Fitting a minibinder to a universal stress protein

How does a small protein hold on to a surface where greasy side chains are interspersed with charged ones? This site, on a universal stress protein from Eggerthellaceae, spans helices, a loop and a strand, and it mixes valines, isoleucines and a phenylalanine with several acidic residues. A binder has to cover nonpolar patches without leaving the nearby polar groups stranded, away from both water and a partner.

The target sequence: MLYDNILVPYDGSESARAALAEALKFVRDDPTLTLRIVQIVDTEQLVINRLEAQGRTRETISSEEVHALFDSVVEEANKKLHEHIDSMLKGLMSRIIIEMLEETIPSEQIVAYADDHNCDIVVMGSRGLGALRGMLGSVSSYVLRHAEMPVLIVKQPSED

The starting binder, 64 residues long: MKKVKLKILRDKPPATPKKGEVVDARRSPRFIGFDGYKIPAQFKDGTRVTLRIPVSSPDVEVVE

The predicted pose of the binder on its target:
């Protein structure tokens, strides 16, 4: 079975990192593969959080201030992403696409992205077991139910 | 959603595009109450991102 266009949603969690590590086993010696690492960022919430930390409200800010905060939050998110993944990607022969998308509903955006880019597999973490052991997180459960291509759920090690 | 072409009048490090480039842009939904343009961009490390520029920005010019 050959995968040529692999999607790894990445949110900085240990679950997402485990999923990326698993996906990398598919790509290491094939320069014709495309690996897509996609970070979904809730930029509006991050800007709101910055405003609240400054004691500001939406009613007291300018358009220029909002857009400057947007630039700051996406730049910081990108820096953190690369701090997490750069060593994992070193020496790969495949095509690597790293992309930051802004959305408030990651589950729907992941499915839409996979369809729009003709991804042939989604490799993602199980993300949080919740209060019940063995349960998938809401994002991975949604993607598994709605994606039109194979989905590989990678379990992270759990504490005993 | 209306597509426009924007000429970049000032660099926006650490990302592309650079001064003098013409990019395809879209009017965006309001972001925290403010209209803007979304433009395709790329950080220096190659990461793709969509940036937001206020419609009032002096750093861009609509050129159709």
């Amino acid at each position: 079975m050959l995968y040529d266009n692999i999607l790894v949603p990445y949110d900085g969690s240990e679950s997402a990192r485990a999923a990326l590590a698993e996906a990398l086993k598919f790509v290491r010696d094939d320069p014709t593969l495309t690996l897509r690492i996609v970070q979904i960022v809730d930029t509006e919430q991050l800007v709101i959080n910055r405003l609240e930390a400054q004691g500001r409200t939406r009613e007291t800010i300018s358009s220029e201030e909002v857009h400057a905060l947007f630039d700051s939050v996406v730049e910081e998110a990108n820096k953190k992403l690369h701090e997490h993944i750069d060593s994992m990607l070193k020496g790969l022969m495949s095509r690597i696409i790293i992309e930051m998308l802004e959305e408030t509903i990651p589950s729907e955006q992941i499915v839409a992205y996979a369809d729009d880019h003709n991804c042939d597999i989604v490799v993602m973490g199980s993300r949080g077991l919740g209060a019940l052991r063995g349960m998938l997180g809401s994002v991975s459960s949604y993607v598994l139910r709605h994606a039109e291509m194979p989905v590989l759920i990678v379990k992270q090690p759990s504490e005993d | 959603m209306k597509k426009v072409k924007l000429k970049i009048l000032r660099d926006k490090p650490p990302a592309t595009p650079k001064k003098g480039e013409v990019v395809d842009a879209r009017r965006s939904p309001r972001f925290i109450g403010f209209d803007g343009y979304k433009i395709p961009a790329q950080f220096k490390d190659g990461t793709r991102v969509t940036l937001r520029i206020p419609v009032s920005s002096p750093d861009v010019e609509v050129v159709e």

Nothing here has been assayed: the structures and all effects on binding are a model's predictions. Each mutant is made from the working design, the best so far, and compared with it. Mutations are always in the binder.

What happens with R52K? The binder's R52, on strand 4, lies against the target's F70 and forms a salt bridge with its E102.

Result: Predicted affinity is far lower. Lysine still touches the target's F70 and E102, but its salt bridge goes to E44 and the binder shifts on the surface. Keeping the charge is apparently not enough; arginine's longer reach and broad guanidinium group may be what secures E102.

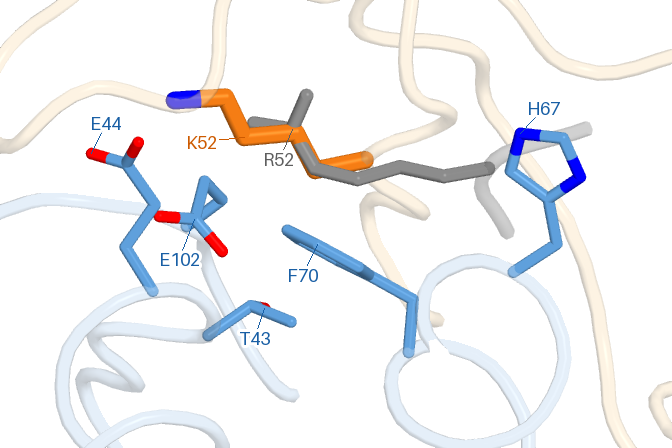
R52K beside target T43, E44, H67, F70 and E102, with the old side chain gray, the new one orange and target residues blue. Each close-up shows one of several predicted models, with close polar atoms joined by dashes; the text goes by what most predictions agree on, which may be fewer bonds.

How does F34N fare? The binder's F34 sits in a loop and rests on the target's S62, S63 and V66.

Result: The mutation is predicted to be severely damaging. Asparagine finds no lasting contact, and the binder's F31 also loses the target's V66. A small polar amide is probably a poor cover for a patch that takes a broad nonpolar ring.

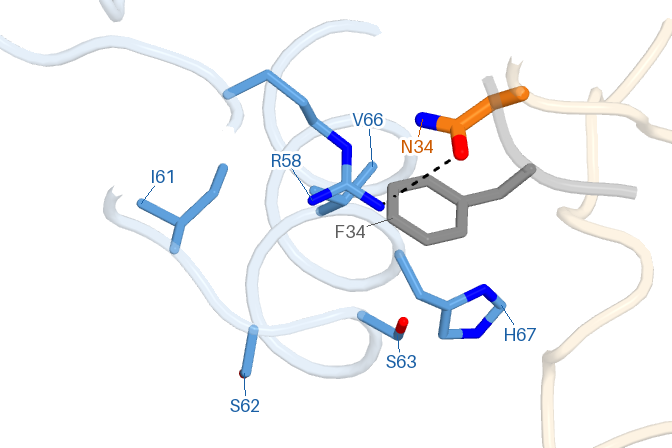
F34N with target R58, I61, S62, S63, V66 and H67.

What about R52H, which puts a ring in place of the arginine that meets the target's F70 and E102?

Result: This mutant is less likely to bind, by the model. Histidine keeps the contact with the target's F70 but, being short and mostly neutral, makes no salt bridge. Both replacements at 52 give up the bridge to E102, which suggests that it matters.

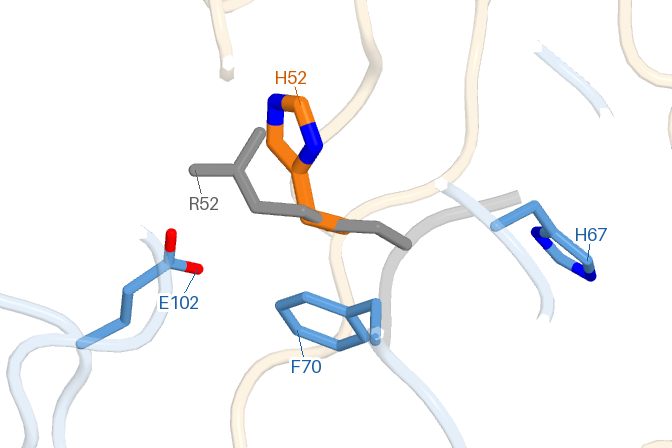
R52H with target H67, F70 and E102.

What does D45N do? The binder's loop residue D45 hydrogen-bonds to the target's N78 and H82 and leans on that histidine.

Result: It is predicted to be tolerated, with no real gain, so D45 stays. Asparagine preserves the same contacts. The position seems to need a hydrogen-bonding group more than a negative charge.

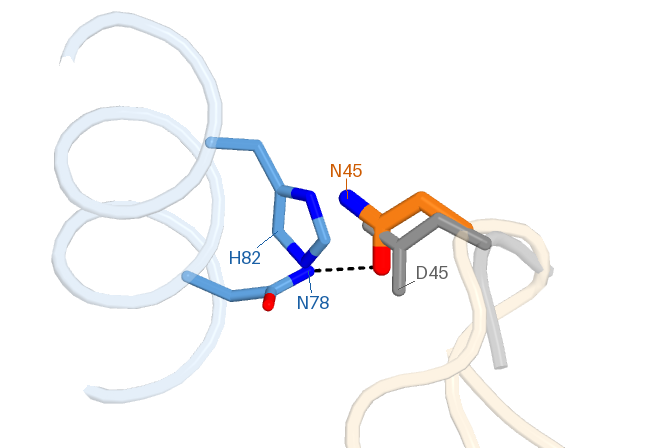
D45N with target N78 and H82.

How does P54T compare? The binder's P54, on strand 4, sits against the target's H67.

Result: The change is predicted to impair binding. Threonine only grazes the target's S63, while the binder's I53 takes up contact with H67 and its V49 loses the target's M100. Proline may both fit the histidine and hold this stretch of backbone in shape.

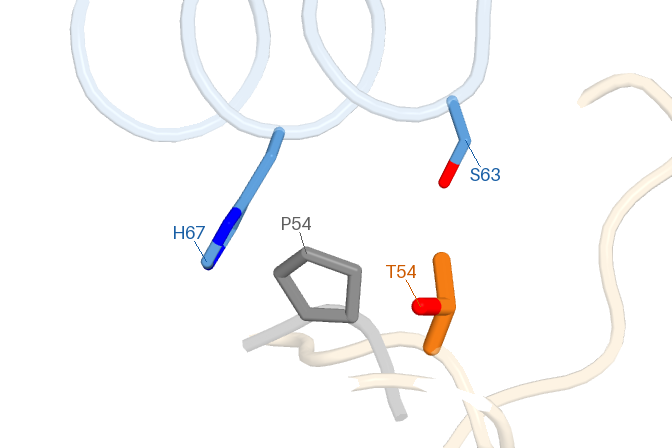
P54T with target S63 and H67.

What comes of S56R? The binder's S56 is in a loop and has no regular contact with the target.

Result: Predicted affinity is essentially unchanged, and serine is kept. Arginine finds no stable partner either. Adding a positive charge near an acidic surface seems to achieve little unless it can settle against something.

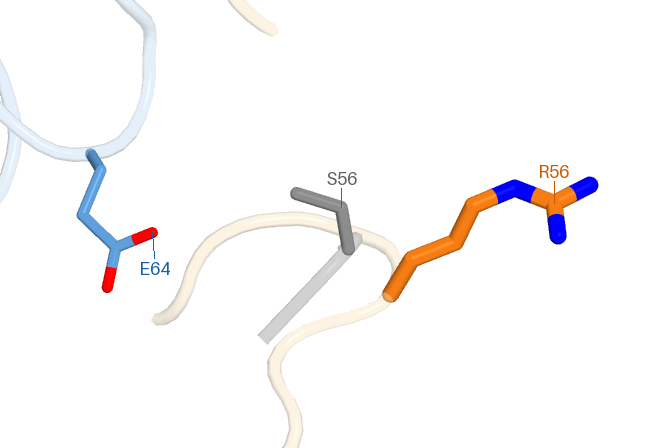
S56R with target E64.

What is the effect of F43R? On strand 3, the binder's F43 lies across the target's V74, E75 and N78.

Result: The swap is predicted to be tolerated but is not carried forward. Arginine forms a salt bridge with the target's E75 and keeps N78, while giving up V74. Elsewhere, the binder's F34 picks up the target's H67 and F70 as other loop contacts fall away. Gains and losses plausibly cancel.

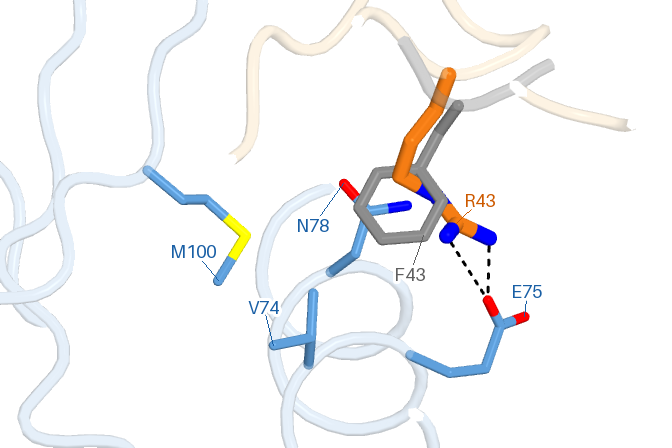
F43R with target V74, E75, N78 and M100.

And F43E, which puts an acid in place of that same ring over the target's V74, E75 and N78?

Result: By the model, this mutant is far less likely to bind. It cannot be placed on the target with confidence, so there are no new contacts to read. A reasonable inference is that glutamate sacrifices the nonpolar packing and, unlike arginine, is repelled by the target's E75.

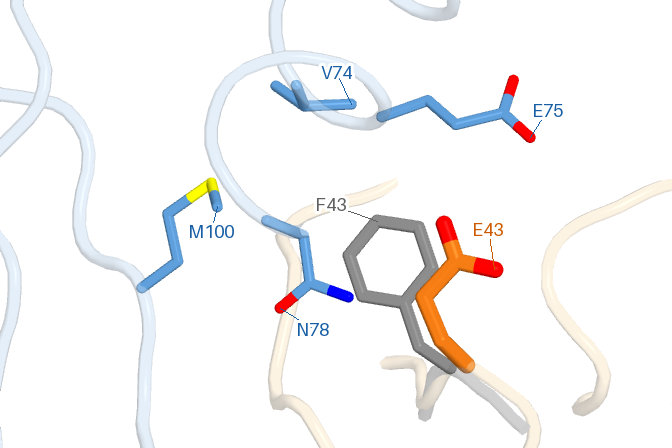
F43E laid onto the earlier design's pose, with target V74, E75, N78 and M100.

What happens with G36F? The binder's G36, on strand 3, has no side chain and only brushes the target's H67.

Result: The mutation is predicted to be advantageous, and it enters the working design. The ring settles against the target's V66, H67 and F70, probably filling nonpolar space that glycine leaves open. The binder's K12 also gains a hydrogen bond to the target's H67, although its I32 loses the target's E44 and V47.

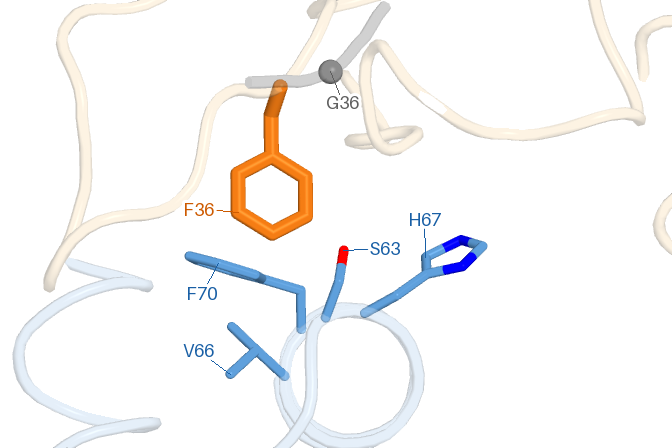
G36F with target S63, V66, H67 and F70.

How does F34L fare? In the working design, the binder's F34 covers the target's I61, S62, S63 and V66.

Result: Predicted affinity is lower. Leucine holds the target's S63 and V66 but no longer reaches I61 or S62. Together with the asparagine mutant, this suggests that the position needs breadth as well as nonpolar character.

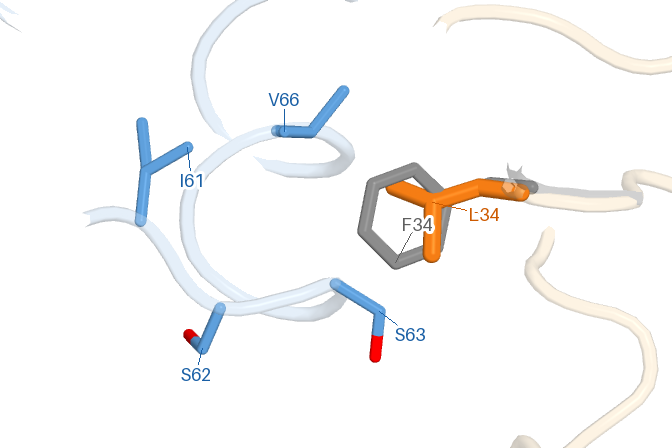
F34L with target I61, S62, S63 and V66.

What does R48L do? The binder's R48, on strand 4, touches the target's I97 and E99 and sits near the like-charged R95. Its backbone hydrogen-bonds to that of the target's I98 and M100.

Result: Predicted binding stays about level, and arginine remains. Leucine removes the like-charge pairing and loses the target's I97, but keeps E99 and the backbone bonds. The strand-to-strand pairing, which either residue can supply, is probably the main contribution here.

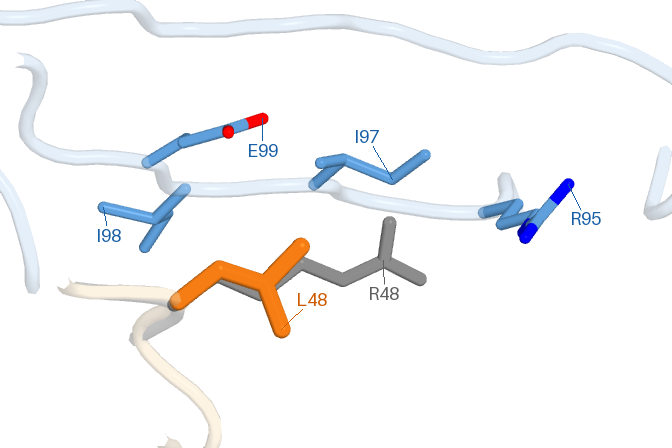
R48L with target R95, I97, I98 and E99.

What about P54K, which sets a long, charged side chain where the binder's proline meets the target's H67?

Result: It is predicted to be damaging. Lysine touches the target's S63 and H67 and forms a salt bridge with E64, but the binder's K12 loses its hydrogen bond to the target's H67 and its salt bridge with D71. As with threonine, contacts change beyond the mutated site, consistent with proline helping to set the local geometry.

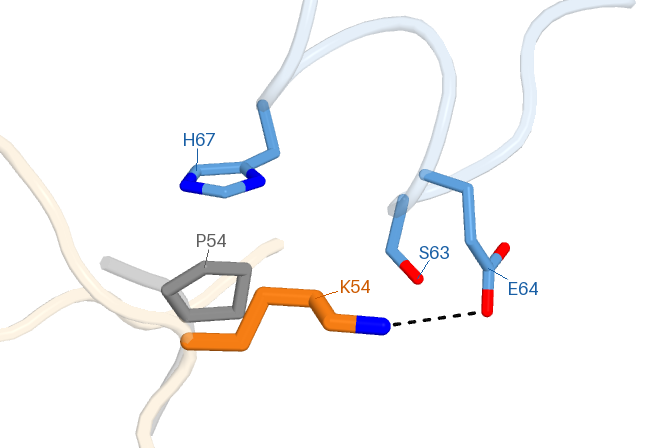
P54K with target S63, E64 and H67.

How does I32L compare? The binder's loop residue I32 now rests on the target's R58.

Result: The model predicts much the same affinity, so isoleucine stays. Leucine makes only glancing contact with the target's L51, R58 and V66. The exact branching of this side chain appears to matter little.

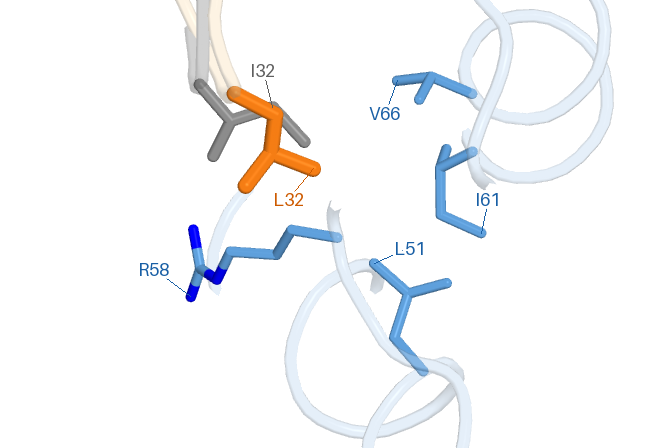
I32L with target L51, R58, I61 and V66.

What does F43R do with F36 now in the binder? F43 still lies over the target's V74, E75 and N78.

Result: This time it is predicted to impair binding. Arginine again pairs with the target's E75, keeps N78 and loses V74, but now the binder's K12 also lets go of the target's H67 and D71. That added loss may tip the balance. A mutation that is neutral in one design need not be neutral in the next.

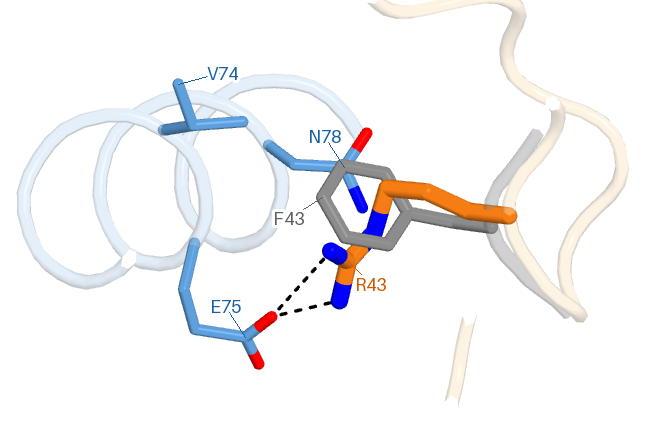
F43R with target V74, E75 and N78.

What comes of D45S, which shortens the binder side chain that hydrogen-bonds to the target's N78 and H82?

Result: Serine is predicted to be tolerated, though it is not adopted. It keeps the hydrogen bonds and the packing against the target's H82. As with asparagine, a small neutral polar group seems sufficient.

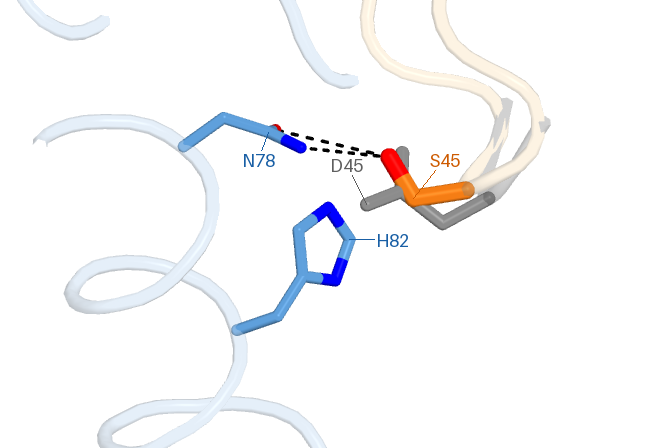
D45S with target N78 and H82.

What is the effect of F36Y? It adds a hydroxyl to the binder ring that sits against the target's V66, H67 and F70.

Result: The mutant is less likely to bind, according to the model. Tyrosine keeps only the target's F70. The hydroxyl may lack room or a hydrogen-bond partner, nudging the ring away from V66 and H67.

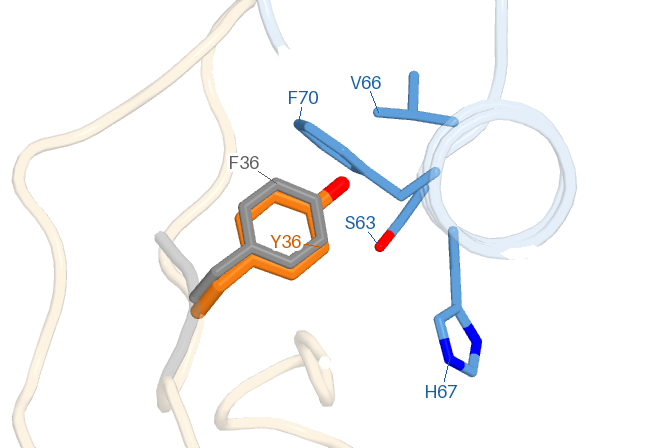
F36Y with target S63, V66, H67 and F70.

How does K12R fare? From its loop, the binder's K12 hydrogen-bonds to the target's H67 and forms a salt bridge with its D71.

Result: Predicted affinity is about the same, and lysine is retained. Arginine makes the same interactions, so either long basic side chain seems to serve here, in contrast to position 52.

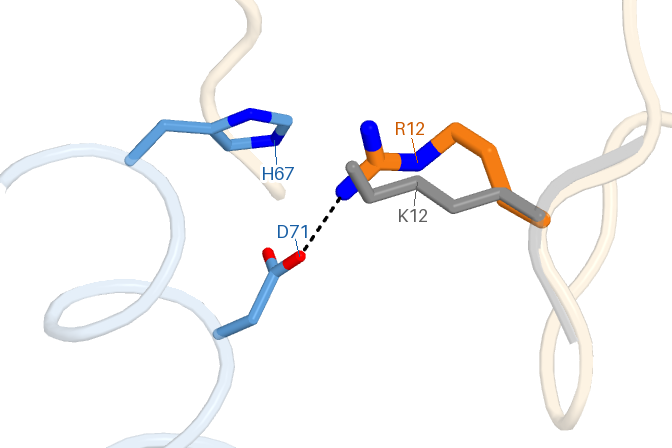
K12R with target H67 and D71.

What happens with P14F? The binder's P14, in a loop, only skims the target's E75.

Result: The mutation is predicted to improve binding and joins the working design. Phenylalanine lies against the target's D71 and E75. Both are acidic, but their side chains include nonpolar carbons, and covering these probably extends the interface.

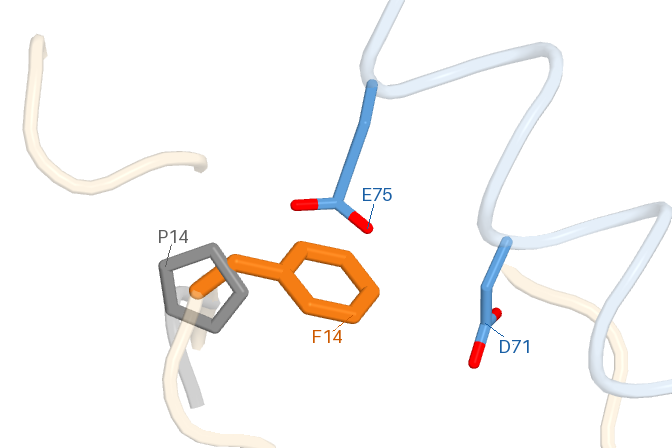
P14F with target D71 and E75.

The best design overall carries G36F and P14F, and its predicted affinity is far higher than that of the start, with a confidently modelled interface.

Its sequence: MKKVKLKILRDKPFATPKKGEVVDARRSPRFIGFDFYKIPAQFKDGTRVTLRIPVSSPDVEVVE

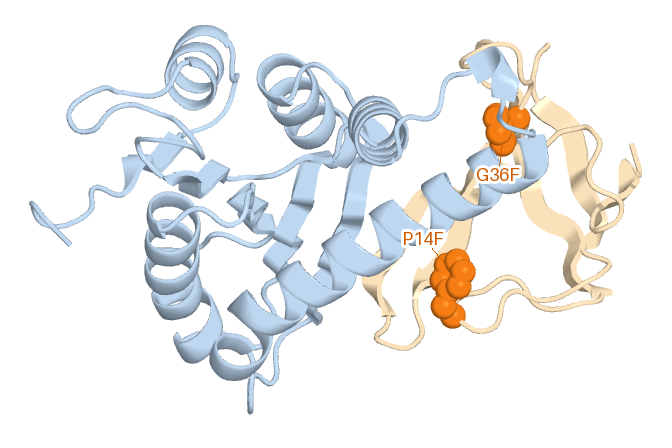
The whole final complex, with the target pale blue, the binder pale orange and the side chains that differ from the start as orange spheres.

What does this target want from a binder? The predictions favor broad nonpolar rings along its helical face: binder F34 over target I61, S62, S63 and V66; binder F36 over target V66, H67 and F70; binder F43 over target V74, E75 and N78; and binder F14 on target D71 and E75. The binder's F31 also covers target V47, I48, V66 and F70, though it is never varied here.

Around those rings, the predictions favor arginine at binder position 52, which in the best design pairs with both E44 and E102 of the target, and proline at 54 against target H67. Other positions are more forgiving. Binder position 12 takes lysine or arginine for target H67 and D71, and position 45 takes a small hydrogen-bonding residue for target N78 and H82. Position 48 appears to contribute mainly its backbone, paired with target I98 and M100.

The model argues against a smaller side chain at binder position 34, a hydroxyl on the ring at 36, charge at 43 (especially an acid), lysine or histidine at 52, and threonine or lysine at 54. None of the mutants that form a new salt bridge at the mutated position is predicted to bind better. The predicted gains come from placing a phenylalanine where a small residue scarcely reaches the target.